The target is a polymerase beta nucleotidyltransferase domain-containing protein from Candidatus Methanofastidiosa, possibly a single domain of it.

Target sequence: MSDPLIDKFQKEAVPIIIKEFKPNRLILFGSRIKGNVRADSDIDVILISPFFENIKSVNRMSIFLKKVPFKKHIDYLCYTNEEFNIIQEESGIIQSALKNSLDVEV

Its site is a hydrophobic surface formed by strand residues F29, I46, L77 and Y79 and helix residues I86, I87, I93, I94 and A97. Around it lie the acidic D44, D75, E82, E83 and E90, the K56–V58 stretch, and S91 and G92.

The starting design, a 90-residue helical minibinder: SDERLEEAEEDLLEFIEGLDNLDSDIAFLMLFILFKKSVIKRVPEEKREKLKKIKAEEEYKKIKKAYEEGMSKDELYEMIVNKFNEVINQ

A model of the two together, with the target as the first chain:
Amino acid sequence: MSDPLIDKFQKEAVPIIIKEFKPNRLILFGSRIKGNVRADSDIDVILISPFFENIKSVNRMSIFLKKVPFKKHIDYLCYTNEEFNIIQEESGIIQSALKNSLDVEV
Amino acid sequence: SDERLEEAEEDLLEFIEGLDNLDSDIAFLMLFILFKKSVIKRVPEEKREKLKKIKAEEEYKKIKKAYEEGMSKDELYEMIVNKFNEVINQ
């Protein structure tokens, strides 16, 4: 897939994310991943890392963006492994949405 | 007891504040699921099975619609508390 936003994210944001958060997984999904070719389409990023174990959910995006200032058209969803397991177990809608996801190598 | 609802107040406030940061339906649903699970962990055991029956995939849509239609955070707070208490008391 040749998408300028995804390519820029992988080249510019992913190295910083790996260094600062040491993630277990980094997952991209959303309309842009599903093949929507509009330039203004959104990407959702799931960052799974033990870094967040003692950080309230409301504070996670601001902490993330201070370290990784790459915010245009991307929602960042920051979770621990336990939280993400709960999310996937709870909802078939979420399971279905993630079928067209991209696991970034971390 | 009513302590369980008061002890879940921080979780509810955190959920409501989190709505401002998200655009997608799936992100709202994910946030609501974590909120629901956190509330269930804080309530007495006898109320947990009732709260587990709340269908997150249906309830988040109602909350998201109310938020998008301009319902205030105070009103969203009360709407969610009323739903949870209704379920607990049935």
């Amino acid at each position: 897939m040749s998408d300028p936003l995804i390519d820029k994210f992988q080249k510019e944001a992913v190295p910083i994310i790996i260094k600062e958060f040491k993630p277990n997984r980094l997952i991209l999904f959303g309309s842009r991943i599903k093949g929507n070719v509009r330039a203004d389409s959104d990407i959702d990023v799931i960052l799974i890392s033990p870094f967040f174990e003692n950080i309230k959910s409301v504070n996670r995006m601001s902490i993330f963006l201070k370290k990784v200032p790459f915010k245009k058209h991307i929602d960042y969803l920051c979770y621990t492994n336990e939280e993400f397991n709960i999310i996937q177990e709870e909802s078939g809608i979420i399971q279905s949405a993630l079928k067209n996801s991209l696991d970034v190598e971390v | 007891s009513d302590e369980r609802l008061e002890e879940a107040e921080e979780d509810l406030l955190e959920f409501i504040e989190g709505l401002d940061n998200l655009d997608s339906d799936i992100a709202f649903l994910m946030l609501f699921i974590l909120f629901k699970k956190s509330v269930i962990k804080r309530v007495p055991e006898e109320k947990r099975e009732k709260l587990k029956k709340i269908k997150a995939e249906e309830e988040y849509k109602k909350i998201k619609k109310a938020y998008e239609e301009g319902m205030s955070k105070d009103e969203l707070y009360e709407m969610i508390v009323n739903k949870f208490n209704e379920v607990i008391n049935q």

None of these binders has been made or assayed; all structures and binding outcomes are computed. Mutations are always in the binder, and each round is compared with the reference, the best design so far.

## Round 1: E14D+L34R

Binder E14 lies against target K56 and V58 and hydrogen-bonds to the S57 backbone, while L34 packs on target Y79, E83 and I87. In terms of predicted binding, E14D+L34R is a step backward from the starting design. No reliable pose emerges. Arginine may bring charge into a largely hydrophobic contact, but the shorter aspartate could also be responsible.

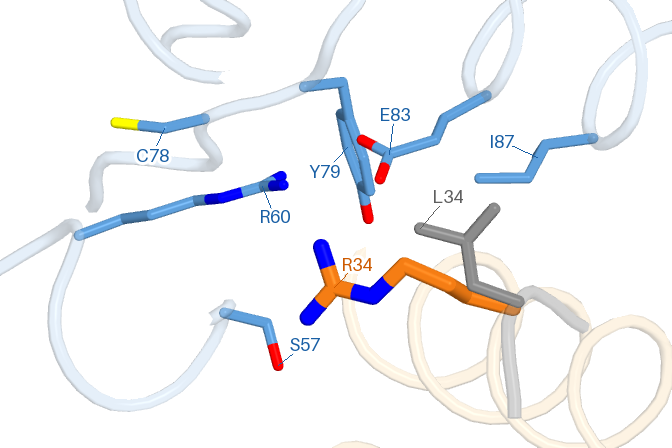
L34R near target Y79, E83 and I87, with the old side chain gray, the new one orange and target residues blue. Only one of the repeated predictions is pictured each time, with dashes for its possible hydrogen bonds; the discussion ignores those that don't recur across predictions.

## Round 2: A27M+L34F

Binder A27 sits on target L77, and L34 on target Y79, E83 and I87. The modeling suggests that A27M+L34F greatly loosens binding. The binder finds no convincing placement. Both replacements are hydrophobic but larger, so one or both may crowd the interface.

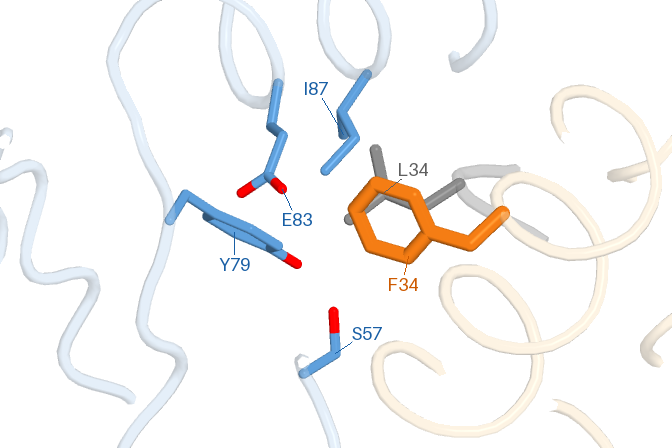
L34F with target S57, Y79, E83 and I87.

## Round 3: E14D+L31F

Binder E14 meets the target's K56–V58 stretch, and L31 only grazes target Y79. The E14D+L31F variant is predicted to reduce affinity sharply. Its pose is uncertain, so contacts cannot distinguish lost reach at 14 from added bulk at 31.

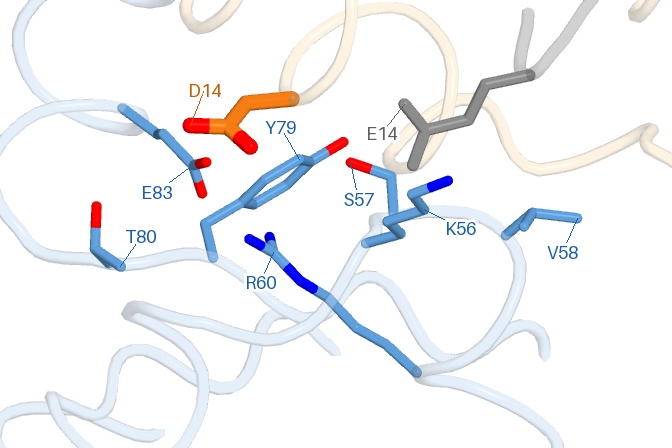
E14D, overlaid on the earlier pose, near target K56, S57 and V58.

## Round 4: E14Q+K36R

Binder E14 lies beside the target's positively charged K56, and K36 forms a salt bridge with target E90. For predicted binding, E14Q+K36R is a large step backward. No dependable complex results. Both changes look conservative, but glutamine gives up a charge and arginine alters salt-bridge geometry; either could matter.

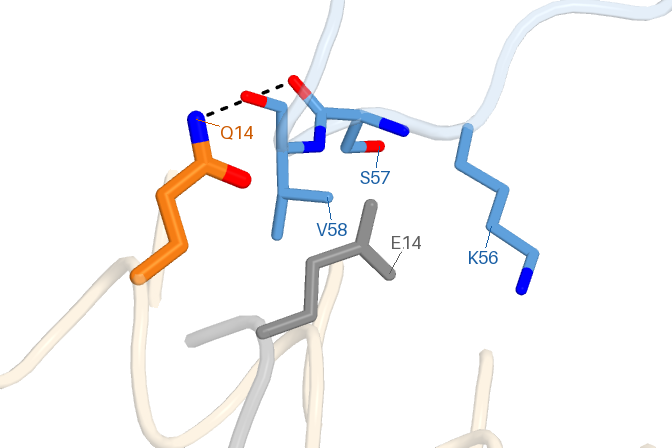
E14Q beside target K56, S57 and V58.

## Round 5: S24L+L29V

Binder loop residue S24 brushes target D44 and D75, and L29 rests on target I93 and I94. The model suggests that S24L+L29V loosens binding considerably. The placement is unresolved. Leucine is plausibly a poor neighbor for carboxylates, and valine may fall short of the isoleucines.

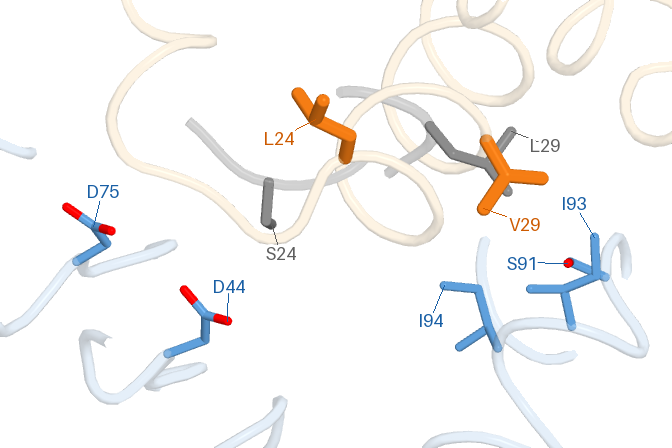
S24L and L29V with target D44, D75, I93 and I94.

## Round 6: L31E

Binder L31 makes only a glancing contact with target Y79. On its own, L31E is computed to be strongly affinity-reducing. With no trustworthy pose, contacts offer no explanation. A charge at the edge of the hydrophobic surface may be costly unless the binder sits where it can find polar partners.

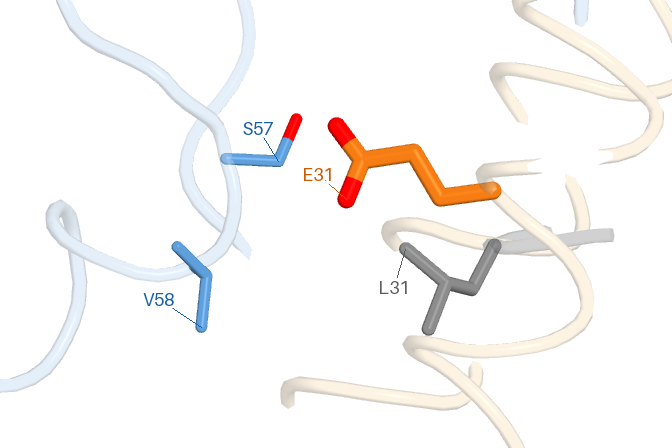
L31E, overlaid on the earlier pose, near target S57 and V58.

## Round 7: D23N

Binder loop residue D23 sits close to target D42 and D75, all negatively charged. In terms of predicted binding, D23N improves on the starting design and becomes the reference. N23 settles against target D75, and binder L34 gains target I86, although E14 loses target V58. Asparagine keeps aspartate's size without its charge, which probably relieves repulsion.

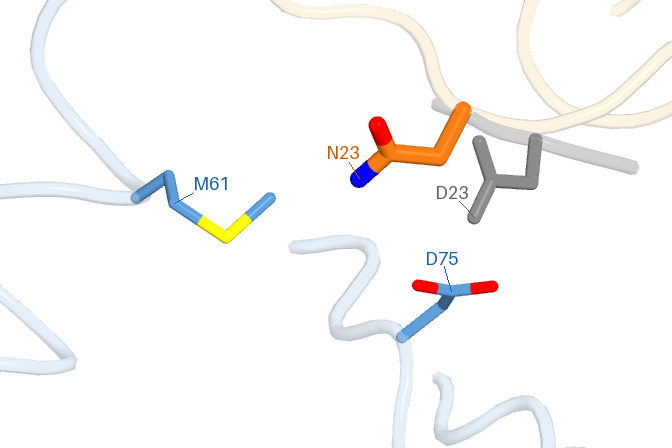
D23N with target M61 and D75.

## Round 8: E10D+N23D

Binder E10 now only skims target K56, while N23 rests on target D75. The modeled complex suggests that E10D+N23D binds much more loosely than the reference. The binder shifts, and neither aspartate keeps a steady target contact. Restored repulsion at 23 would agree with round 7, though E10D may contribute.

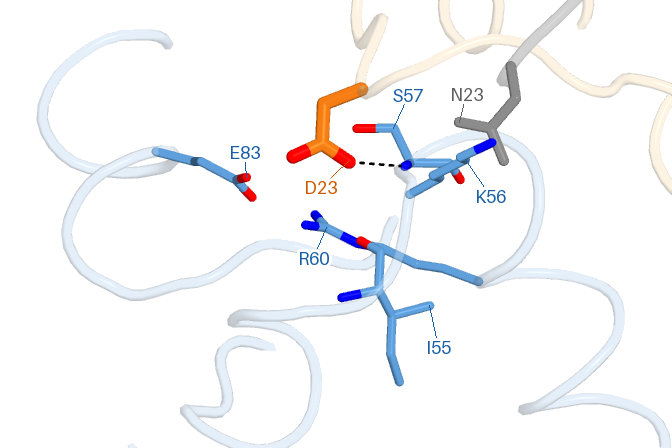
N23D, with the old binder overlaid on the new pose, and target K56, S57, R60 and E83.

## Round 9: K37E

Binder K37 packs on target I86, near the acidic E90. K37E is predicted to be an affinity-reducing change. E37 still touches I86, but binder L34 no longer does. Added contacts from binder E14, N21 and N23 to target V58, M61 and D75, respectively, do not compensate. A negative charge probably suits this acidic target helix poorly.

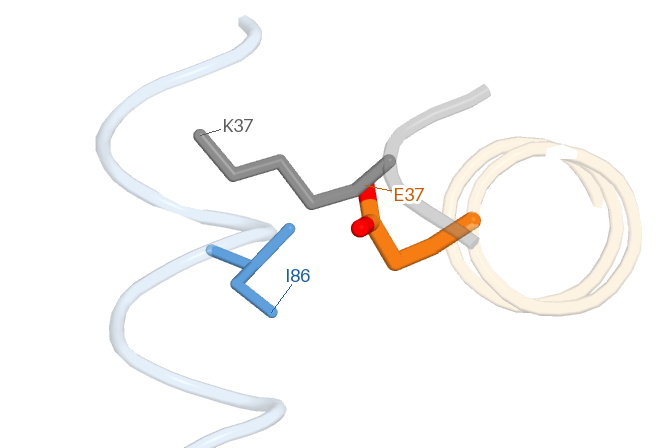
K37E beside target I86.

## Round 10: E14D+N21F

Binder E14 packs on target K56, and N21 lightly contacts target V58 and M61. For predicted binding, E14D+N21F falls behind the reference. D14 hydrogen-bonds to target S57 and meets V58, while F21 merely grazes target D75. Binder residues 23 and 24 gain hydrogen bonds to target D75 and D44, but L34 loses target I86. That packing may be worth more than the new polar contacts.

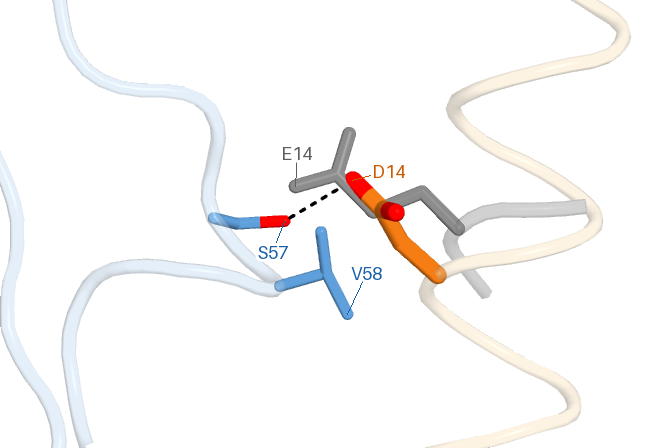
E14D, with the old binder overlaid on the new pose, and target S57 and V58.

## Round 11: M30A+L34N

Binder M30 covers target Y79, I87 and I94, and L34 covers target Y79, E83, I86 and I87. The modeling suggests that M30A+L34N weakens binding drastically. No credible pose remains. Shrinking one central side chain and making the other polar probably removes much of the hydrophobic packing.

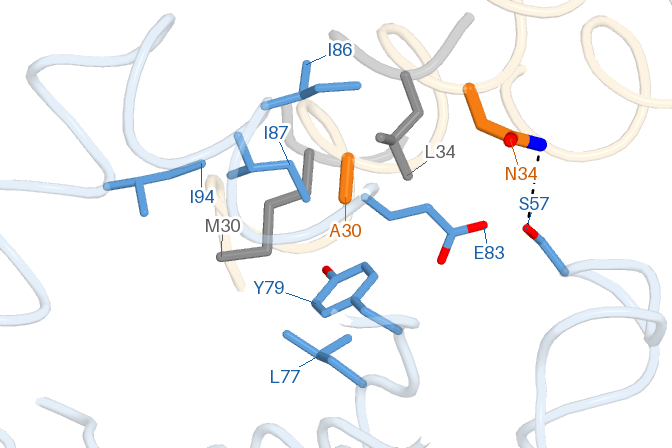
M30A and L34N over target Y79, I86, I87 and I94.

## Round 12: E57D+Y77K

Binder E57 packs on target S91 and I93, hydrogen-bonding to S91 and the backbone of G92 and I93. Binder Y77 has no lasting target contact. The E57D+Y77K variant is predicted to enhance affinity and becomes the reference. D57 keeps those interactions and K77 stays off the target, while binder I26 gains target I94 and binder A56 gains target E90. The shorter acid may draw the binder closer, but an indirect effect of Y77K is also possible.

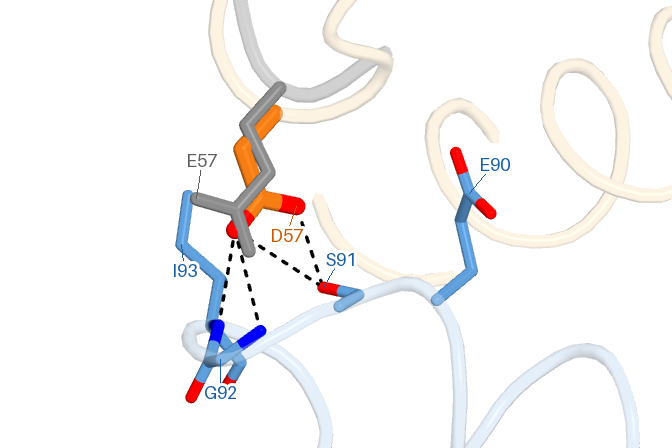
E57D with target E90, S91, G92 and I93.

## Round 13: S24Y+L29F

Binder S24 lies at the fringe of target D44 and D75, and L29 packs on target I93 and I94. In predicted binding, S24Y+L29F is far behind the reference. The model cannot place it reliably. Together with round 5, this suggests that 24 needs to stay small, that 29 needs leucine's shape, or both.

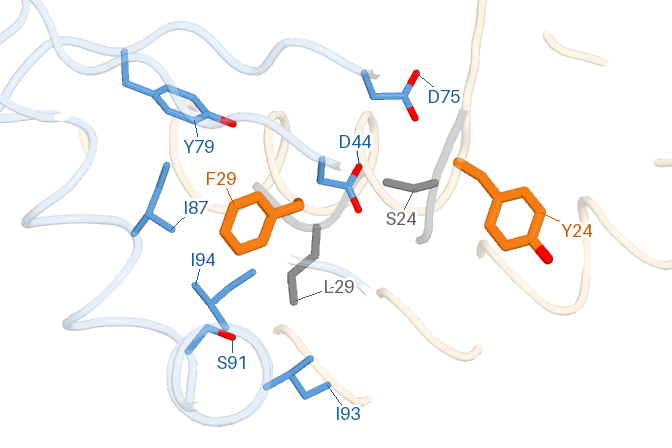
S24Y and L29F, overlaid on the earlier pose, near target D44, D75, I93 and I94.

## Round 14: L13K+L31E

Binder L13 has no steady target contact, and L31 just reaches target S57. The modeled complex suggests that L13K+L31E tightens binding, and it becomes the reference. E31 hydrogen-bonds to target S57 and Y79, while K13 stays clear of the target. Binder S24 takes over from N23 in hydrogen-bonding to target D75.

L31E alone fared badly in round 6. Here K13 or the mutations kept since then may let the glutamate reach hydroxyl partners that offset the cost of its charge.

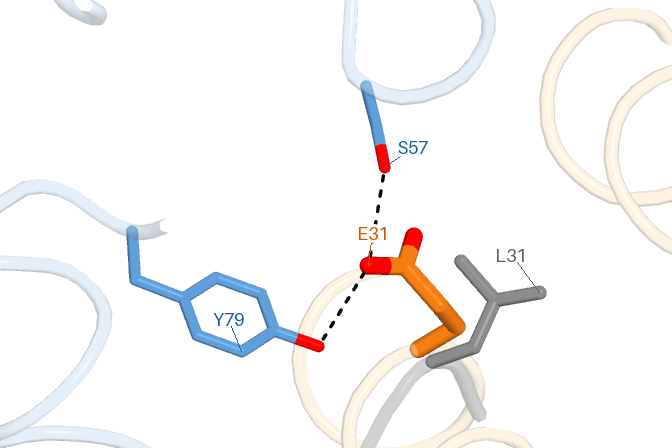
L31E with target S57 and Y79.

## Round 15: K37Y

Binder K37 rests on target I86. K37Y is computed to reduce affinity. Y37 packs on target I86 and E90 and hydrogen-bonds to E90, and binder Y60 gains target I93. However, binder I33 and L34 lose I86, and S24 loses its bond to target D75. The ring may win its contacts at its neighbors' expense, while also giving up a useful positive charge.

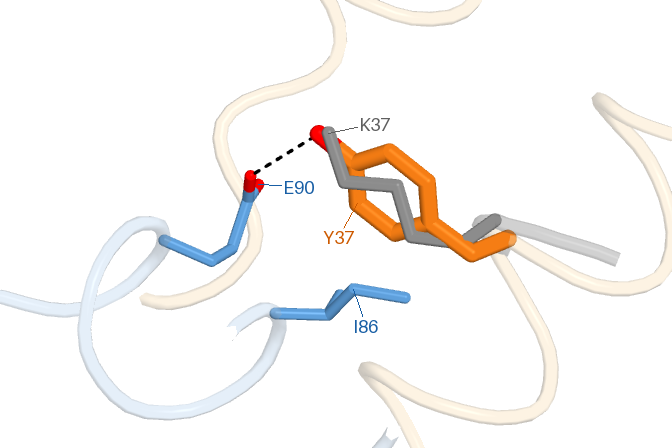
K37Y with target I86 and E90.

## Round 16: E17D+M30Q

Binder E17 makes no steady target contact, whereas M30 spans target I46, L77, Y79, I87 and I94. For predicted binding, E17D+M30Q is a major step backward. D17 stays off the target. Q30 hydrogen-bonds to target Y79 but loses I46 and L77; binder E31, S24 and I33 also lose their hold on target Y79, D75 and I86, respectively. A polar amide in the hydrophobic center is the likelier cause, though it is not isolated.

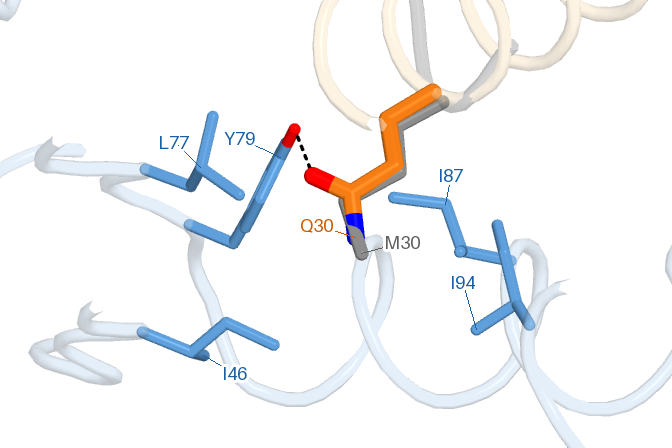
M30Q among target I46, L77, Y79, I87 and I94.

## Round 17: K13P+D57N

Binder K13 is off the interface, while D57 hydrogen-bonds to target S91 and the backbone of G92 and I93. The modeled complex suggests that K13P+D57N greatly loosens binding. The binder moves, neither new residue holds the target, and contacts with target D75, I86 and E90 are lost. Asparagine may accept backbone hydrogen bonds less well than a carboxylate, and proline may distort the binder's first helix.

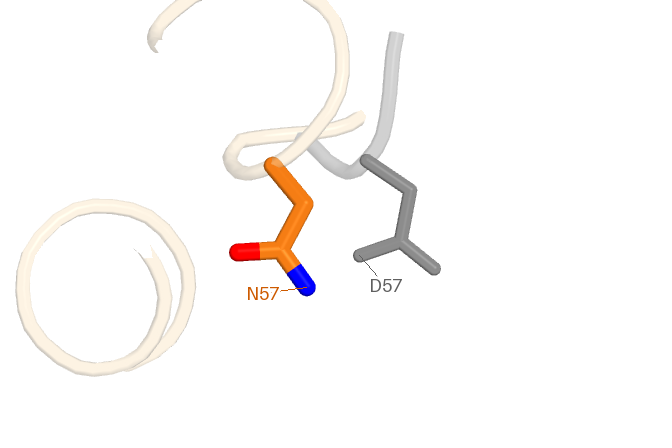
D57N, with the old binder overlaid on the new pose and no target residue near enough to draw.

## Round 18: E31A+K37L

Binder E31 hydrogen-bonds to target S57 and Y79, and K37 packs on target I86. The E31A+K37L variant is predicted to lower affinity substantially. A31 only brushes Y79. L37 keeps I86, but binder I33 and L34 lose it, and N23 replaces S24 as the partner of target D75. Both the missing hydrogen bonds at 31 and the loss of lysine probably contribute.

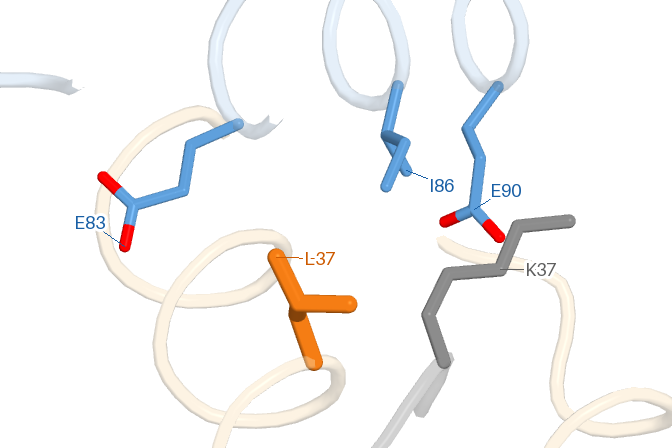
K37L with target E83, I86 and E90.

## What the target favors

The best design comes from round 14 and carries L13K+D23N+L31E+E57D+Y77K. It is predicted to bind far better than the start, with a confidently modeled interface.

Final sequence: SDERLEEAEEDLKEFIEGLDNLNSDIAFLMEFILFKKSVIKRVPEEKREKLKKIKADEEYKKIKKAYEEGMSKDELKEMIVNKFNEVINQ

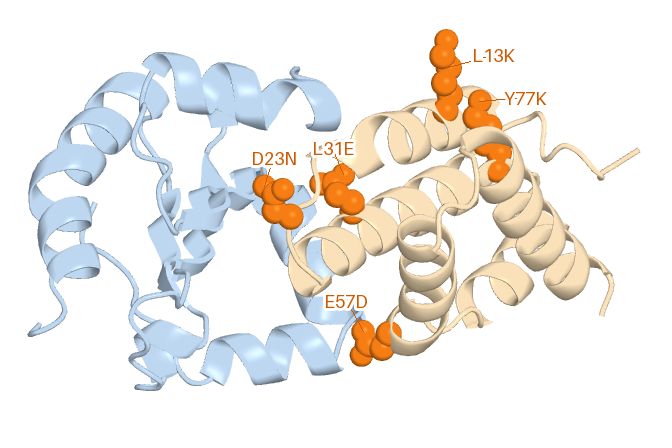
The final complex, with the target pale blue, the binder pale orange and side chains that differ from the start as orange spheres.

The predictions favor a hydrophobic face on the binder's second helix. M30 lies at its center, over target I46, L77, Y79, I87 and I94. Binder I26 covers target F29, L29 covers I93 and I94, and I33 and L34 cover I86 and I87. Variants that resize 29, 30 or 34 or make them polar all fare worse, although each carries a second mutation.

At the rim, the modeled design matches the target's acids with lysines: binder K36 pairs with E90, K41 with E82, and K37 lies on I86 nearby. Every replacement of K37 accompanies weaker predicted binding and loss of binder L34's contact with target I86. Facing target D75, the predictions favor neutral, compact polar residues, N23 and S24. They favor a carboxylate at binder 57 for the target's S91–I93 segment, and glutamate at 31 only in a context where it reaches target S57 and Y79. Binder E14 remains against target K56, and no variant replacing it improves.

The predictions argue against negative charge at binder 23 or 37, bulk at 24, polarity in the central patch, and new rim contacts that come at the cost of hydrophobic packing.